Interviewer: The target is thioredoxin from Alphaproteobacteria: MTTATSHTLVCTECGQLNRVPAGKALSQGKCGTCGVTLATKKPRDIDGAMLSKLMAKDTGMYVLDLWAPWCGPCRMMAPSYAQTAEALGDQVRFFKLNTDENQQAAGRFNIRGIPTLIAFKDGKQAGIQSGAMQKPQLMAWTGQTLGIPQG

The starting binder is a nanobody, numbered sequentially along its chain: EVQLVESGGGLVQPGGSLTLSCAASGSSFTNYFMAWYRQAPGKKRELVAGIDPGGITVYMDSVKGRFTISRDNAKNSVYLQMNSLRAEDTAVYYCAAILKLPGAGYRLDRYWGQGTLVTVSS

Designer: Every structure and every effect on binding here is computed rather than measured.

Interviewer: The first trial is F33T+A104N. F33 in CDR1 rests against target W70, and A104 in CDR3 against target P73. Does the pair favour or disfavour binding?

Designer: It is predicted to favour binding, and becomes the template. T33 only grazes W70, N104 keeps the P73 contact, and binder L47 gains one with target P69. A smaller residue at 33 may let the surfaces settle together, but neither change can be credited alone.

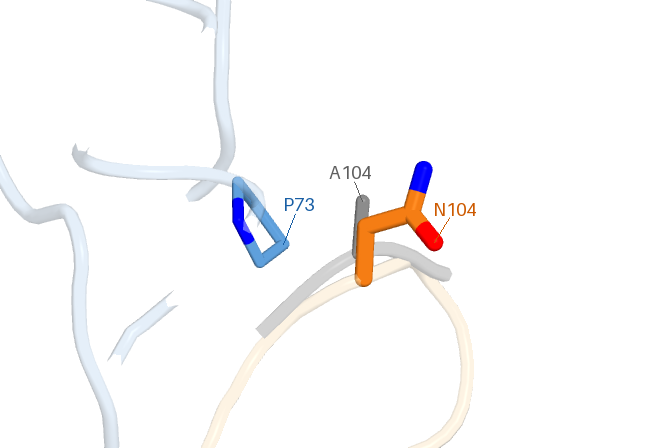
A104N beside target P73, with the old side chain gray, the new one orange and the target's residues blue. Each close-up shows one of several predicted models, with close polar atoms joined by dashes; only those that persist from model to model count as bonds in the text.

Interviewer: Say we engineer in V58Y+Y106N. V58 in CDR2 touches target P69 and W70. Y106 in CDR3 lies against target W70 and P73, with a backbone hydrogen bond to I114. Gain, loss, or no real change?

Designer: A predicted loss. Y58 keeps only P69, and N106 has no stable contact. Both positions let go of W70, which may be the cost.

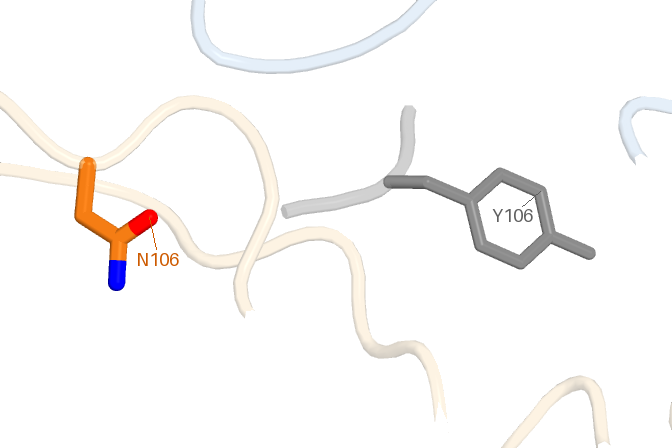
Y106N, with the old binder laid onto the new pose and no target residue near enough to draw.

Interviewer: Is binding better after Y106H, which puts a smaller ring in place of that tyrosine?

Designer: Not better; about unchanged in the prediction, so the template stays. H106 loses target P73 but keeps W70 and the backbone bond to I114. A smaller aromatic ring seems sufficient here.

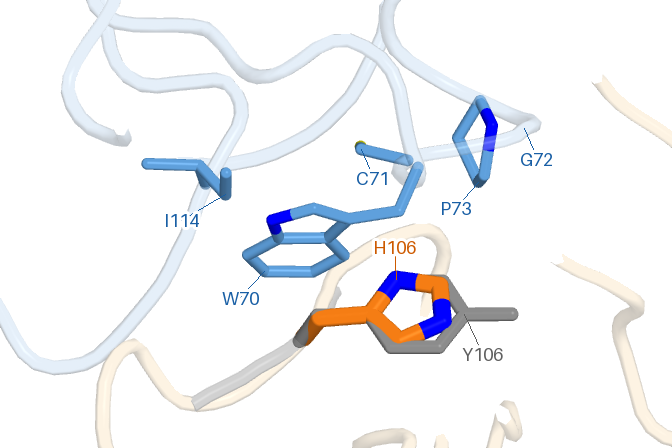
Y106H with target W70, C71, G72, P73 and I114.

Interviewer: Does V58W, replacing the valine against target P69 and W70, undermine what the template does well?

Designer: Yes, it undermines predicted binding. W58 touches target P69 and R75 but loses W70, as tyrosine did. A large ring probably cannot fit where valine sits.

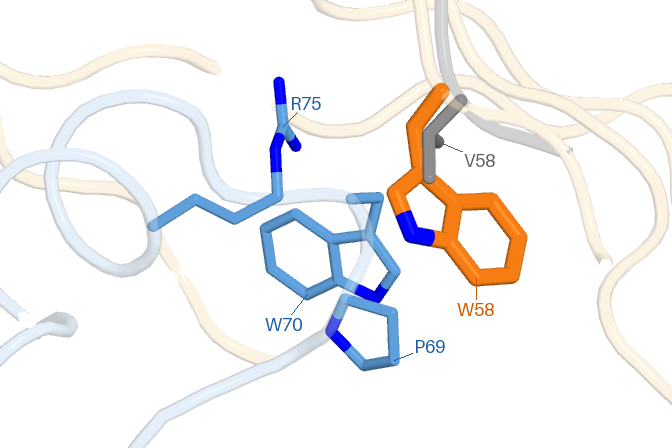
V58W with target P69, W70 and R75.

Interviewer: Take Y106N alone, removing the ring beside target W70 and P73. Does that favour or disfavour binding?

Designer: It disfavours binding in the model. N106 keeps W70 and the bond to target I114 but loses P73, while binder N104 moves from P73 to target A132. Histidine has the same partners at no apparent cost, so asparagine's smaller, more polar surface or the movement of N104 may make the difference.

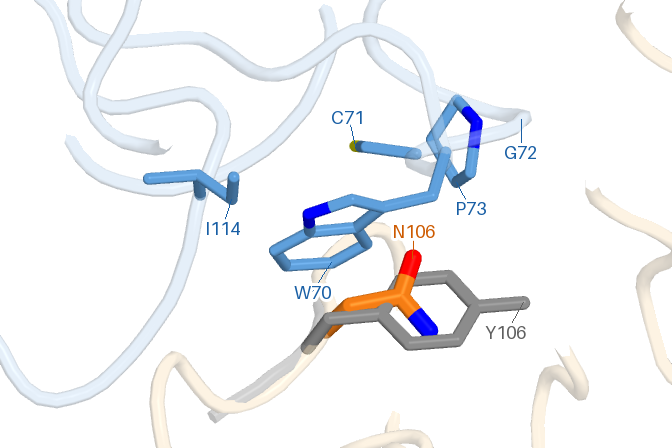
Y106N with target W70, C71, G72, P73 and I114.

Interviewer: Suppose we make N104F+Y106E, changing both residues that touch target P73. Gain, loss, or no real change?

Designer: A large predicted loss. The binder cannot be placed reliably, so there are no new contacts to interpret. A charged glutamate against that largely nonpolar patch is a plausible cause, though F104 may contribute.

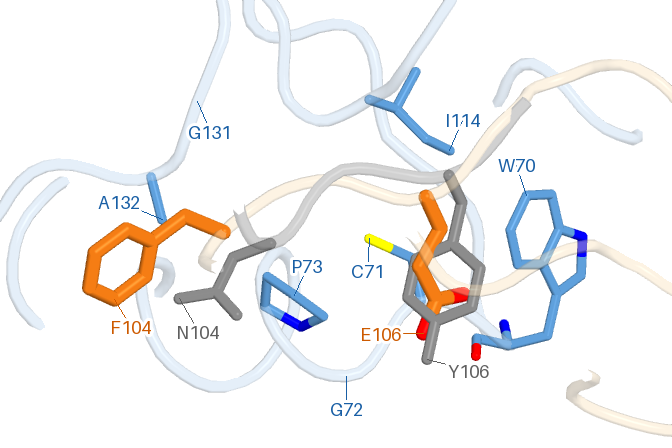
N104F+Y106E with target residues including W70, P73, I114 and A132.

Interviewer: Y106M+L108F changes the same tyrosine and a CDR3 leucine that contacts target T99, I111 and I114. Is binding better, or not?

Designer: Predicted binding is about the same, and neither change is kept. M106 covers target W70, C71 and P73 and retains the I114 bond. F108 touches target T99, A106 and I111 and bonds to the backbone of R112. Binder N104 trades P73 for target A132, including a backbone bond. Methionine's long nonpolar chain may stand in for a ring, at least in this pairing.

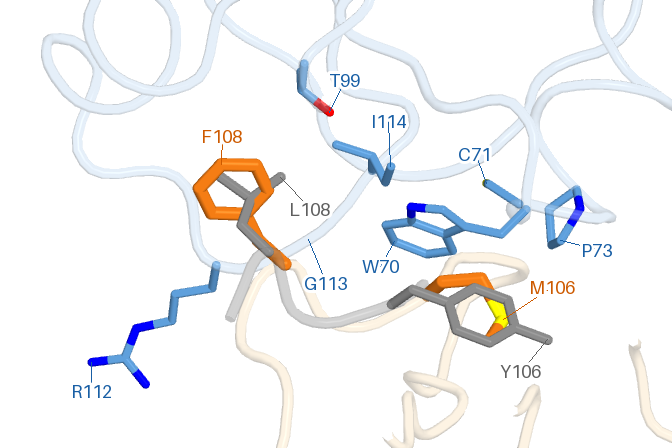
Y106M+L108F with target residues including W70, P73, T99, R112 and I114.

Interviewer: T33 only brushes target W70. Does T33A undermine the template?

Designer: Yes, computed binding is worse. A33 has no lasting contact, and binder L108 loses target I114. Threonine may help support the neighbouring CDR3 loop, though its own faint contact explains little.

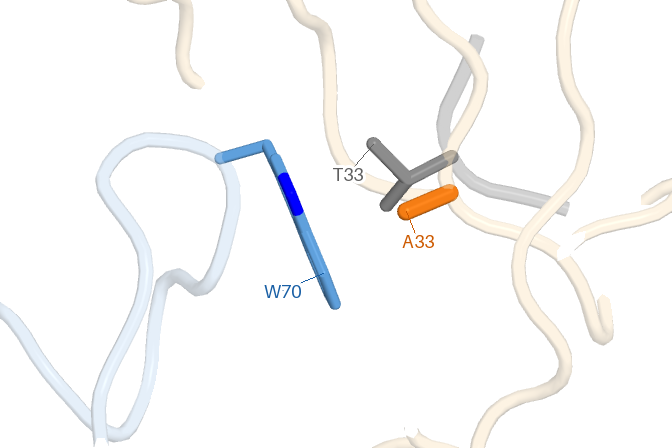
T33A beside target W70.

Interviewer: G105 in CDR3 just reaches target I114. Does G105M favour or disfavour binding?

Designer: It strongly favours predicted binding, and this becomes the template. M105 lies against target I114, S130 and G131. Glycine has no side chain, so the flexible, nonpolar methionine probably fills space that was left empty.

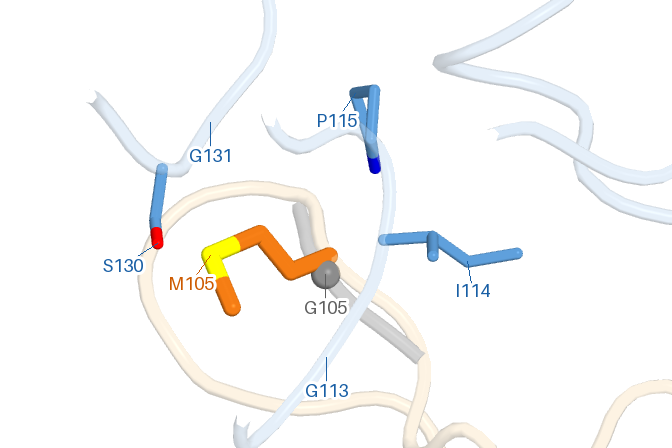
G105M with target G113, I114, P115, S130 and G131.

Interviewer: Say we add Y106W, enlarging the ring against target W70 and P73. Gain, loss, or no real change?

Designer: No real change is predicted, so tyrosine stays. W106 keeps both contacts and the backbone bond to target I114. The larger ring seems to fit without finding anything more to hold.

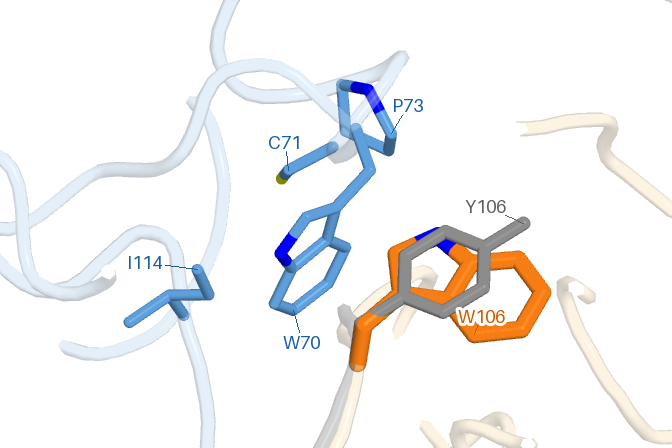
Y106W with target W70, C71, P73 and I114.

Interviewer: M105N+Y106F replaces that tyrosine and the methionine lying on target I114, S130 and G131. Is binding better afterwards?

Designer: No, it is predicted to be far worse, and the binder shifts. N105 now touches target N110, while F106 lies along target I111 to I114 and bonds to the backbone of I111. Binder V58 gains target R75, and L108 swaps target I111 for W70. Binder Y37 loses its hydrogen bond to W70, and N104 leaves P73. Since other rings are tolerated at 106, losing methionine is the likelier cause, but the pair does not isolate it.

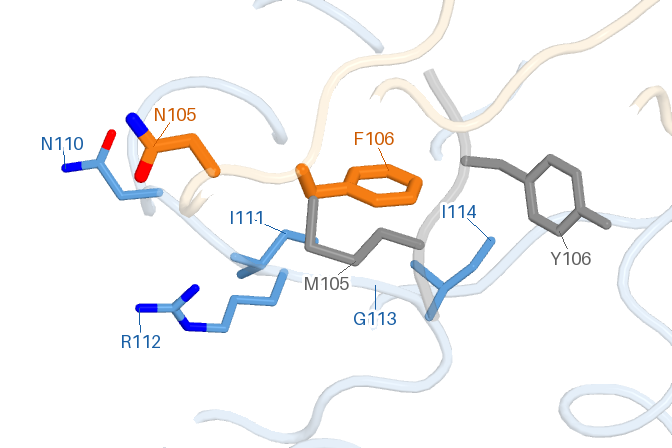
M105N+Y106F with target N110 through I114, the old binder laid onto the new pose.

Interviewer: Does N104Y+Y106G undermine the template? Both old residues touch target P73, and Y106 also meets W70 and I114.

Designer: Yes, severely in the prediction, with no trustworthy placement of the binder. Glycine removes the ring and may loosen the loop, although a bulky residue at 104 could also interfere.

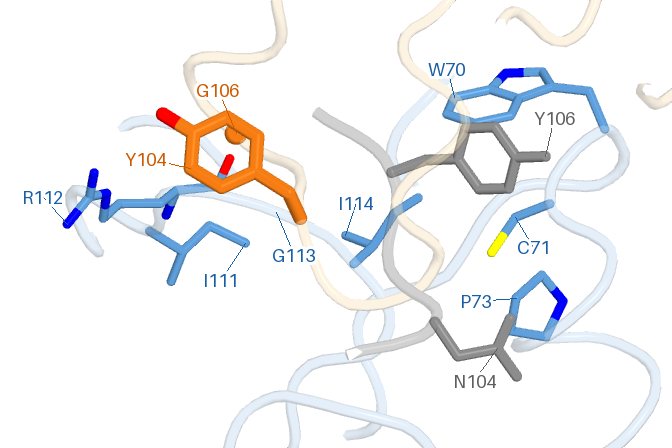
N104Y+Y106G laid onto the earlier design's pose, with target residues including W70, P73 and I114.

Interviewer: I56V+Y106H trims a CDR2 residue that skims target R75 and swaps the ring against W70 and P73. Favourable or unfavourable?

Designer: Unfavourable for modelled binding. V56 makes no consistent contact, while H106 keeps the tyrosine's partners. Histidine alone was neutral on an earlier template, which points tentatively to the shorter side chain at 56.

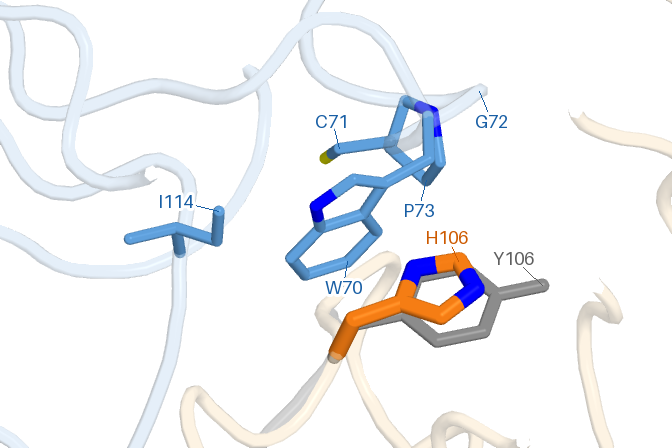
Y106H with target W70, C71, G72, P73 and I114.

Interviewer: Say we engineer in V58I+R110K. V58 sits against target P69 and W70, and R110 in CDR3 forms a salt bridge with target D100. Gain, loss, or no real change?

Designer: A predicted gain, and both enter the template. I58 reaches target R75 while keeping P69 and, unlike the aromatic replacements, W70. K110 preserves the salt bridge and also touches W70, and binder L108 gains a backbone bond to target R112. Both changes seem to add contact without sacrificing any, though their shares are unknown.

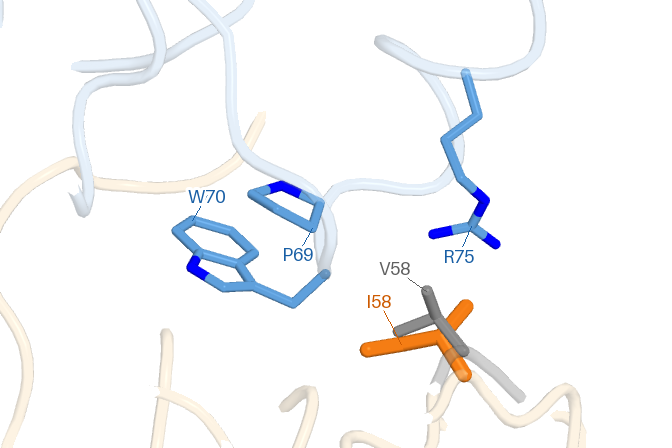
V58I with target P69, W70 and R75.

Interviewer: Is binding better after T33E+Y106V? These replace the threonine grazing target W70 and the tyrosine against W70 and P73.

Designer: No, it is expected to be worse. E33 hydrogen-bonds to the backbone of target G72. V106 touches target W70, C71, P73 and I114 and keeps the backbone bond. Binder N104 moves from P73 to target A132, and L108 regains I114. These contacts do not explain the loss; partly burying a charge or giving up the ring might.

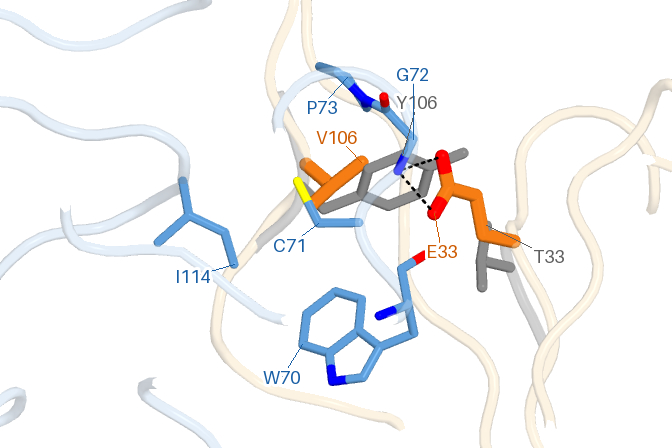
T33E+Y106V with target W70, C71, G72, P73 and I114.

Interviewer: In CDR3, I98 rests on target W70, and R107 lightly touches target W70, R112 and G113. Does I98M+R107F undermine the template?

Designer: No, it keeps pace in the prediction, but is not carried forward. M98 still meets W70, and F107 leans on R112. Binder N104 gains a backbone bond to target A132, and L108 a contact with I114. One nonpolar chain probably substitutes for another at 98, while the added contacts bring no clear benefit.

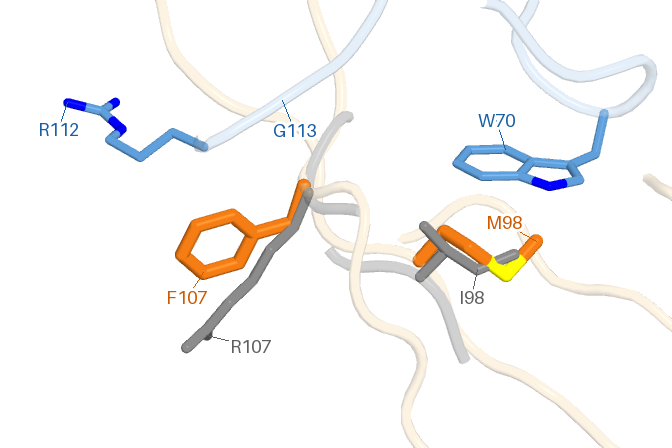
I98M+R107F with target W70, R112 and G113.

Interviewer: Which design ranks best overall?

Designer: The one carrying F33T+V58I+A104N+G105M+R110K. It has a confidently modelled interface and is predicted to bind far better than the start. Its sequence is: EVQLVESGGGLVQPGGSLTLSCAASGSSFTNYTMAWYRQAPGKKRELVAGIDPGGITIYMDSVKGRFTISRDNAKNSVYLQMNSLRAEDTAVYYCAAILKLPGNMYRLDKYWGQGTLVTVSS

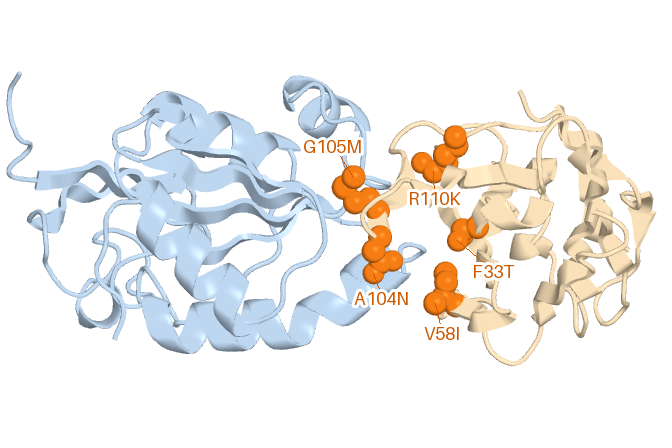
The whole final complex, with the target pale blue, the binder pale orange and side chains that differ from the start as orange spheres.

Interviewer: What does this target want from a binder?

Designer: The predictions favour surrounding target W70 with nonpolar surface, here from binder L47, I58, I98, Y106 and the stem of K110. Position 58 suits a branched aliphatic residue, and 106 an aromatic ring or possibly methionine. The clearest single gain is methionine at 105, against target I114, S130 and G131.

They also favour keeping the polar links: backbone bonds from binder Y106 and L108 to target I114 and R112, hydrogen bonds from binder Y37 to target W70 and D100, and a positive charge at binder 110 facing D100. A nonpolar side chain at 108 covers target T99 and I111.

They disfavour large rings at binder 58, alanine at 33 and asparagine at 106. Paired changes suggest, less firmly, avoiding glutamate at 33, a shorter chain at 56, aromatics at 104, asparagine at 105, and glycine, valine or glutamate at 106.